The target is a reductase C-terminal domain-containing protein from a Gammaproteobacteria bacterium.

Target sequence: MPWFWSDQFDLKLVIVGVSHGYDTVILRGAPASRSFSACYLRGGELIAIDTVNAPKDQMAARKLIAAHVRPSPDKLADPAIPLKDTF

Starting nanobody (VHH), numbered sequentially along the chain: QVQLQESGGGLVQAGGSLRLSCAASGSTSNIRYMGWYRQAPGKEREFVATINSGGVAIYADSVKGRFTISRDNAKNTVYLQMNSLKPEDTAVYYCAVLSSKNPYGGYLESYWGQGTQVTVSS

Here is the predicted structure of the unmutated complex.
Amino acid sequence: MPWFWSDQFDLKLVIVGVSHGYDTVILRGAPASRSFSACYLRGGELIAIDTVNAPKDQMAARKLIAAHVRPSPDKLADPAIPLKDTF
Amino acid sequence: QVQLQESGGGLVQAGGSLRLSCAASGSTSNIRYMGWYRQAPGKEREFVATINSGGVAIYADSVKGRFTISRDNAKNTVYLQMNSLKPEDTAVYYCAVLSSKNPYGGYLESYWGQGTQVTVSS
Repeated sequence: MPWFWSDQFDLKLVIVGVSHGYDTVILRGAPASRSFSACYLRGGELIAIDTVNAPKDQMAARKLIAAHVRPSPDKLADPAIPLKDTF
Repeated sequence: QVQLQESGGGLVQAGGSLRLSCAASGSTSNIRYMGWYRQAPGKEREFVATINSGGVAIYADSVKGRFTISRDNAKNTVYLQMNSLKPEDTAVYYCAVLSSKNPYGGYLESYWGQGTQVTVSS
């Protein structure tokens, strides 16, 4: 089954990681703009990311999840800071 | 292996309200998005609203301000509060979920309910 609900609304959604067990969600951008990333943390570790119309975050997401990085929440919340520079 | 049970549909006068519920069972820990789609007779199925595990919601422009999606993670249940209903909202409403077991993305499994009828009379 395709992820047609993201395509139907001009939303390019990419999901990386498994969010189960998260304790904090940090947004990069705003959902109202239809361009944002949702970053799921557990004990300070980035365990999952949803990217919605966010190609730079999308390209970085898999490496960060695989590397078990512990980004700064203040830097995560700033979409002007590339994901690679938040830990 | 996710089963979805919708409830809350029915007949309502224009300007009225309904609340839809959808309970998910089975392999629910990997559900990332839960949401609602609708299909009116003779039209294609269209997106209504979705909400992720963290409570971040996205709405179609046609329902923004009138509908509110919410989620109870403990019950694996998503709700759609529909206010200020219009005859144009008449449709079968489908619950849908997206799950992923793949930490690298790309493998998304979608599951759909059987639908619940909402009819808004003028």

All structures and outcomes reported here are computational predictions, not experimental measurements.

The first mutant is S29G+N30D+K101R. In the binder's CDR1, S29 and N30 only graze target H20 and V18, respectively, while K101 in CDR3 has no lasting contact. The modelled interaction gets much stronger, and this mutant becomes the parent. D30 now lies against target V18, S19 and H20 and hydrogen bonds to both the backbone and side chain of S19. G29 and R101 gain nothing, so the aspartate, a good hydrogen-bond acceptor, is the likeliest contributor, although this mutant does not isolate it.

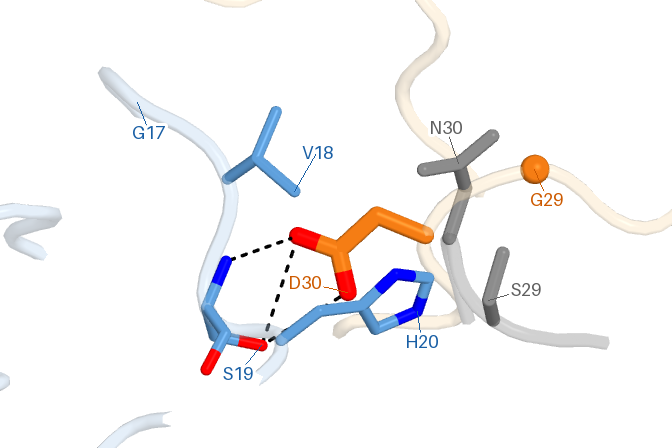
N30D and S29G near target G17, V18, S19 and H20, with old side chains in gray, new ones in orange and target residues in blue. Here and below, any dashes link polar atoms that lie close in one sampled model; the text follows the consensus of the predictions, so the two can differ.

Next comes R32I+P103I. Binder R32 rests against target I15, S19 and Y40, forms a salt bridge with D50 and hydrogen bonds to the backbones of V16, G17 and I49. Binder P103 shares a backbone hydrogen bond with target G17. The pair is strongly disfavored by the calculation and is dropped. No reliable pose emerges. Losing the arginine is the probable cause, since isoleucine offers neither its charge nor its hydrogen-bond donors.

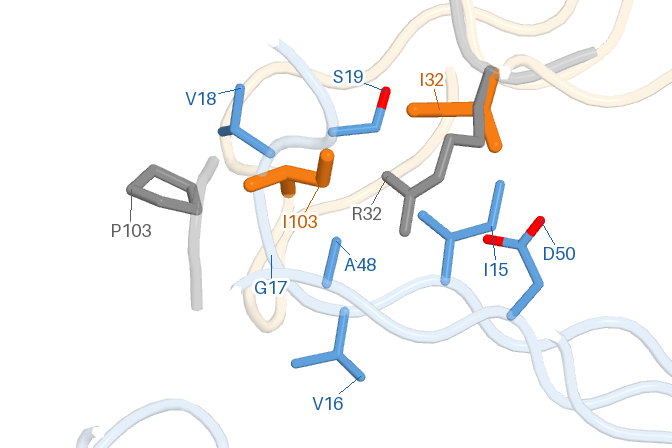
R32I and P103I laid onto the parent's pose, near target I15 to S19, A48 and D50.

D30N+L98I alters the binder aspartate bonded to target S19 and a CDR3 leucine that touches target W3, F4 and I15. The combination is predicted to be deleterious, so the parent stays. N30 holds no steady contact, I98 keeps target W3 and F4, and binder Y33 and Y37 lose target W5. The missing bonds to S19 are a plausible reason.

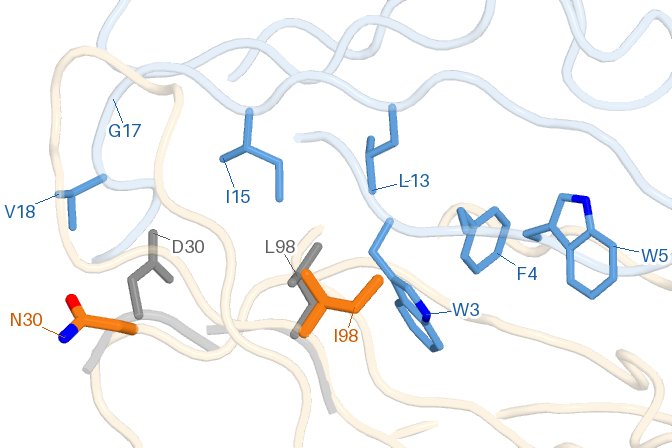
L98I and D30N with target W3, F4, W5, I15 and V18.

L98I is then made alone, replacing the same leucine against target W3, F4 and I15. It is favored by the calculation and joins the parent. I98 only brushes target L13 and I15, and binder Y33 and F47 lose target W5, so the contacts do not explain the gain. The comparison does point to D30N as the harmful half of the previous mutant.

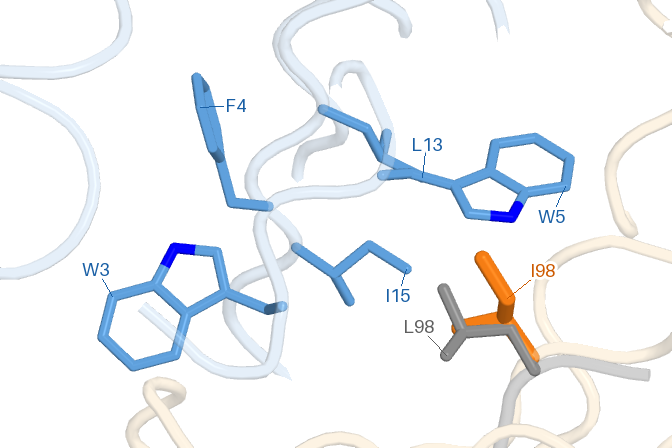
L98I among target W3, F4, W5, L13 and I15.

N102D changes a CDR3 asparagine that lightly touches target G17. The replacement is predicted to be neutral and is not kept. D102 finds no stable partner, though the backbone of binder G105 gains a hydrogen bond to target R62. The side chain seems too peripheral for its charge to matter.

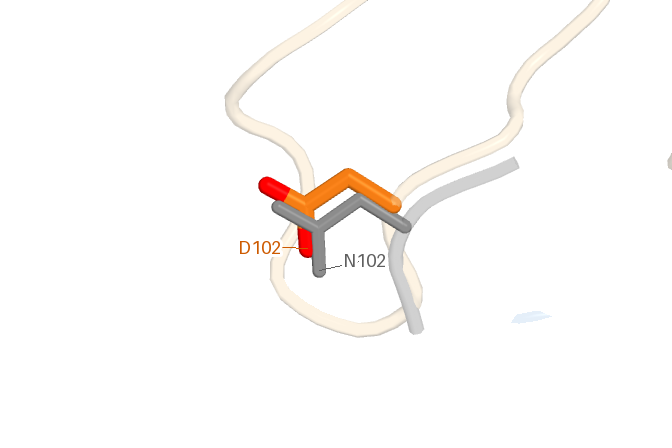
N102D, with no target residue near enough to be drawn.

In G29W+N52S+G106S, the best-connected old residue is N52 in CDR2, which hydrogen bonds to target Y40 and D50. Binder G29 skims target H20, and G106 skims target I15 and R62. The modelled interaction gets weaker, and the parent is unchanged. S52 bonds only to Y40, while W29 and S106 make no persistent contact. Binder R32 and S53 also lose contacts with Y40. Serine may be too short to bridge Y40 and D50, though the other replacements could share the blame.

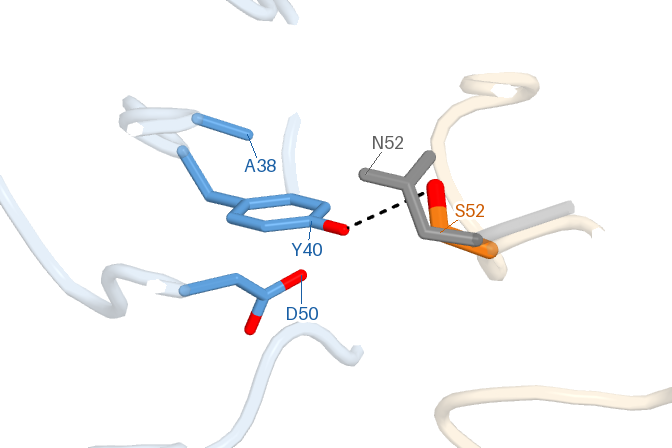
N52S beside target A38, Y40 and D50.

S53G+G106D follows. Binder S53 hydrogen bonds to target S19 and Y40 and, through its backbone, to Y22, while binder G106 sits loosely by target I15 and R62. The mutant is predicted to be highly deleterious and is discarded. G53 retains only the backbone bond, binder R32 loses packing against target Y40 and D50, and binder N52 loses its bond to D50. D106 gains a salt bridge with target R62, which apparently cannot make up for the loosened polar network.

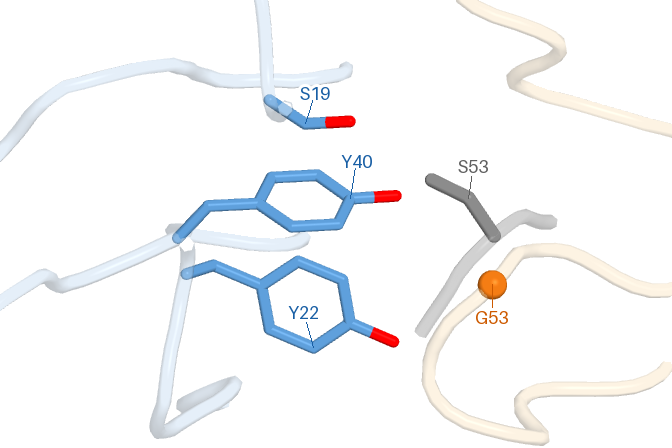
S53G with target S19, Y22 and Y40.

Y59L+P103L+G106S replaces the same glycine and two binder residues that bond through their backbones, Y59 to target R34 and P103 to target G17. The modelled interaction is about the same, and the parent stands. L103 keeps its bond and adds contact with target V18, S106 meets target W3, and L59 now only grazes R34. Small gains and losses may cancel.

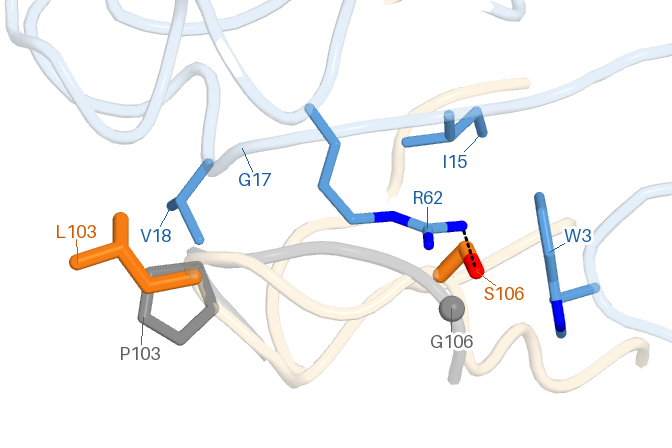
P103L and G106S near target W3, G17, V18 and R62.

R32K+I58V+Y104A changes the binder arginine paired with target D50, a CDR2 isoleucine lying on target F36, and a CDR3 tyrosine in faint contact with target V16 and R62. The calculation strongly disfavors it, and it is set aside. The pose is too uncertain to read contacts from. Both mutants lacking R32 behave this way, which suggests that lysine's charge cannot stand in for the branched hydrogen bonding of arginine, although neither changes R32 alone.

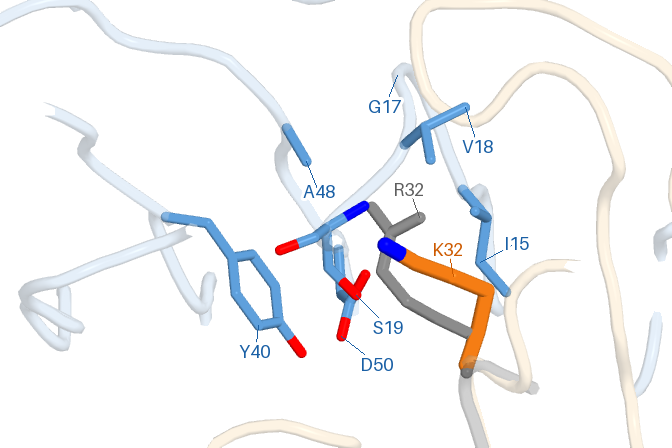
R32K laid onto the parent's pose, near target I15, G17, S19, Y40 and D50.

The next mutant is Y33W+S99V. Y33 in CDR1 touches target L13 and I15 and hydrogen bonds to D50, whereas S99 in CDR3 has no regular partner. The pair is predicted to be beneficial and is carried forward. W33 gives up the hydrogen bond but spans target L13, D50 and V52, and V99 just reaches target I15. Elsewhere, binder I58 gains target V52, binder P103 gains target V18, and binder S100 bonds to the backbone of target G17. The larger ring probably covers the hydrophobic strand residues better, but its share is not separated from that of V99.

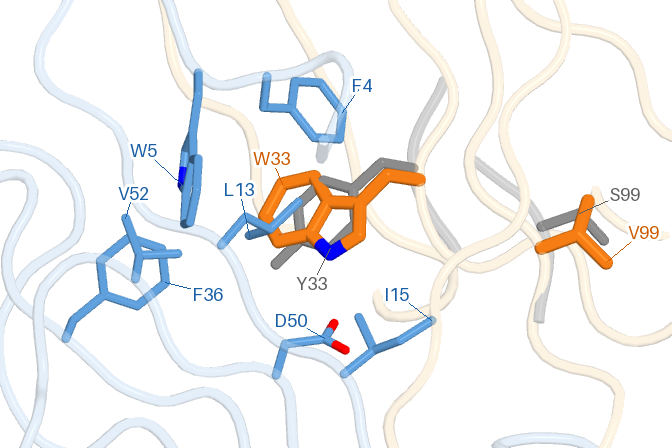
Y33W and S99V with target L13, I15, D50 and V52.

N52V puts a nonpolar side chain in place of the binder asparagine bonded to target Y40 and D50. The modelled interaction gets much weaker, so N52 stays. The valine scarcely reaches either partner, binder R32 loses packing against both, and binder W33 loses D50. New contacts from binder S53 and G54 to Y40 do not compensate. Together with the earlier serine, this suggests that the site needs a polar group able to reach both target residues.

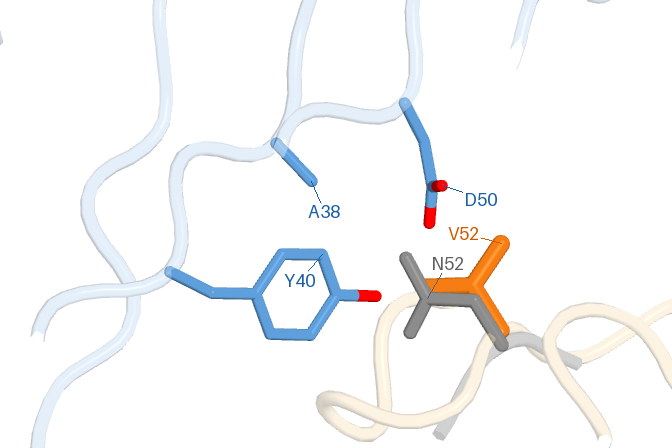
N52V beside target A38, Y40 and D50.

For I58P+Y104N, the parent has I58 against target L11, R34, F36 and V52, and Y104 against target A66 and H68, with a hydrogen bond to the histidine. The result is predicted to be neutral, and neither replacement is adopted. The pose shifts: P58 meets target P31, the N104 backbone bonds to target R62, and binder W33 trades target V52 for F36. Binder D30 also loses some packing. The new contacts may offset the lost ones.

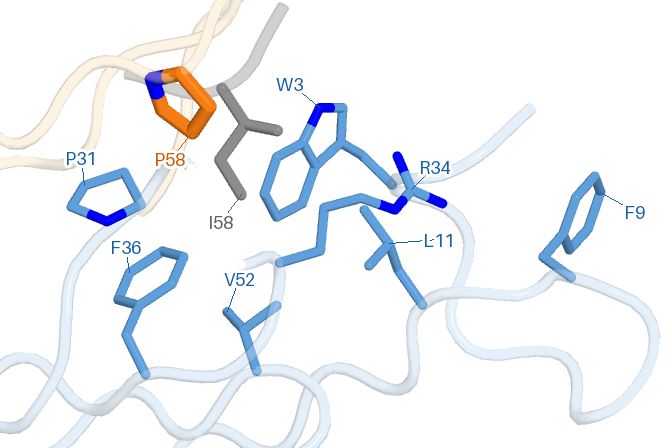
I58P among target L11, P31, R34, F36 and V52.

V56R replaces a CDR2 valine nestled against target L27, P31 and F36. It is disfavored by the calculation and is not retained. R56 keeps only L27 of these partners. A long, charged side chain probably fits this nonpolar patch less well than a compact hydrophobic one.

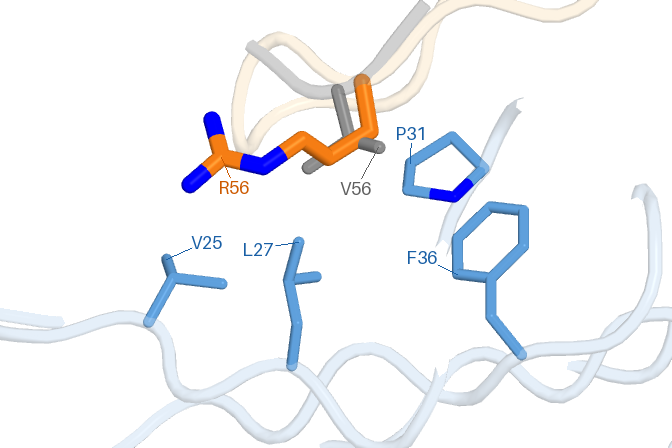
V56R near target V25, L27, P31 and F36.

W33I+S100K changes the binder tryptophan on target L13, D50 and V52 and the serine bonded to the backbone of target G17. The modelled interaction gets weaker, leaving the parent in place. I33 makes only glancing contacts, and K100 lies on target I15 without the hydrogen bond. Binder R32 loses target Y40, and binder I58 loses target V52. Reduced bulk at position 33, the lost bond, or both could be responsible.

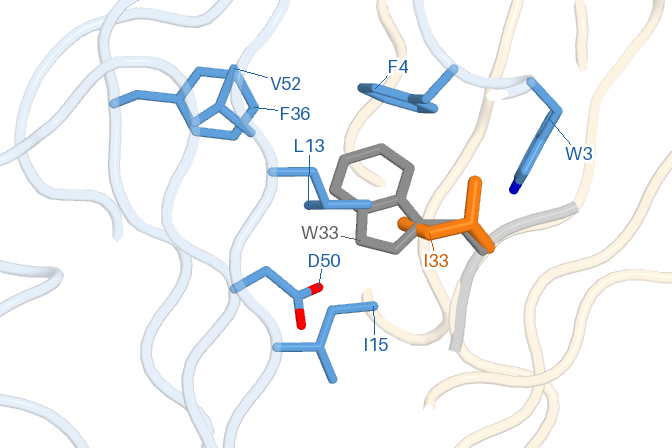
W33I with target F4, L13, I15, D50 and V52.

In V56L+A57L+I98T, binder V56 starts on target L27, P31 and F36, A57 grazes target P31, and I98 rests on target F4 in the current parent. The mutant is predicted to be strongly deleterious and is rejected. Both leucines keep the contacts of the residues they replace, but T98 leaves F4 and only skims target Q8, L13 and I15. Binder W33 and I58 both lose target V52. The polar threonine may suit this hydrophobic surface poorly, or the added CDR2 bulk may displace its neighbors.

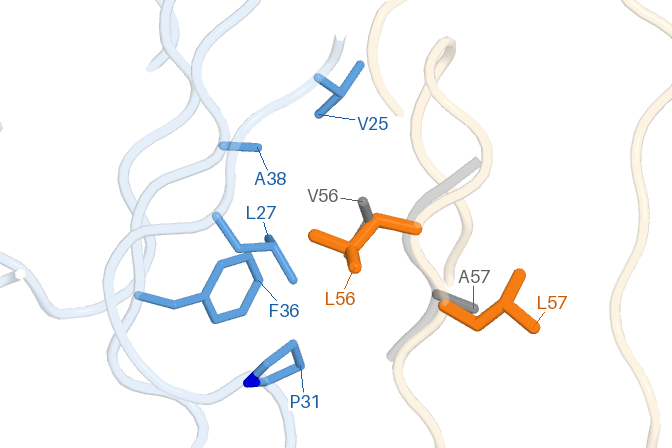
V56L and A57L near target L27, P31 and F36.

N102Y+G105D alters two CDR3 residues in light contact, N102 with target G17 and V18, and G105 with target I15, V16 and G17. The calculation shows no clear preference, and the parent is kept. Y102 remains as loosely engaged as the asparagine, D105 just reaches target R62, and binder Y104 gains target I65. Neither new side chain seems close enough to contribute much.

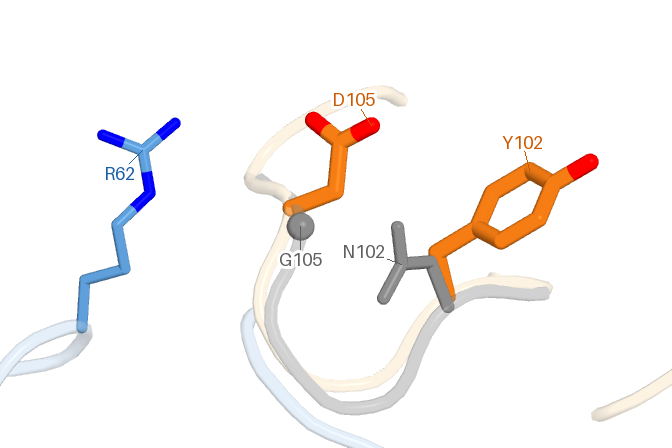
G105D and N102Y with target R62.

The best design overall is S29G+N30D+Y33W+L98I+S99V+K101R, whose modelled interaction is much stronger than that of the starting nanobody and whose interface is predicted with confidence.

Final sequence: QVQLQESGGGLVQAGGSLRLSCAASGSTGDIRWMGWYRQAPGKEREFVATINSGGVAIYADSVKGRFTISRDNAKNTVYLQMNSLKPEDTAVYYCAVIVSRNPYGGYLESYWGQGTQVTVSS

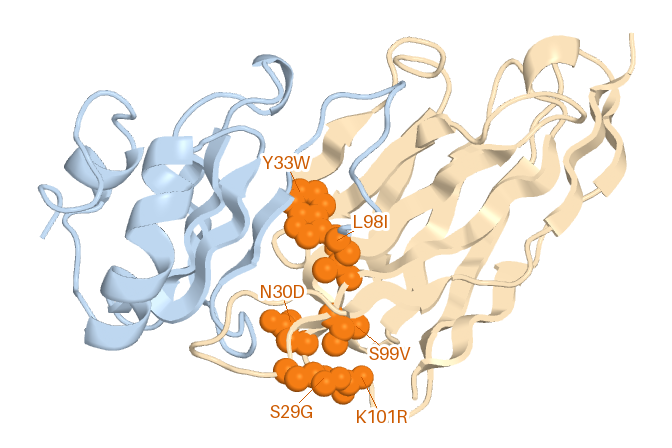
The whole final complex, with the target in pale blue, the binder in pale orange and side chains that differ from the start as orange spheres.

Against this target, the predictions favor a polar network around target S19, Y40 and D50. On the binder, this means arginine at 32 to pair with D50 and bond to the nearby backbone, aspartate at 30 to accept hydrogen bonds from S19, asparagine at 52 to bridge Y40 and D50, and serine at 53 to link S19 and Y40. The evidence is most direct for positions 30 and 52, since 32 and 53 change only alongside other residues.

Around that network, the calculation prefers hydrophobic binder side chains: tryptophan at 33, introduced together with valine at 99, over target L13 and V52; valine at 56 on target L27, P31 and F36; and isoleucine at 98 near target F4. Binder positions 58, 59 and 102 to 106 each accept a replacement in at least one neutral mutant. The predictions argue against replacing R32, shortening or removing the polar groups at 52 and 53, shrinking residue 33 or placing arginine at 56, and they suggest that a salt bridge at the edge does not repay a disturbed center.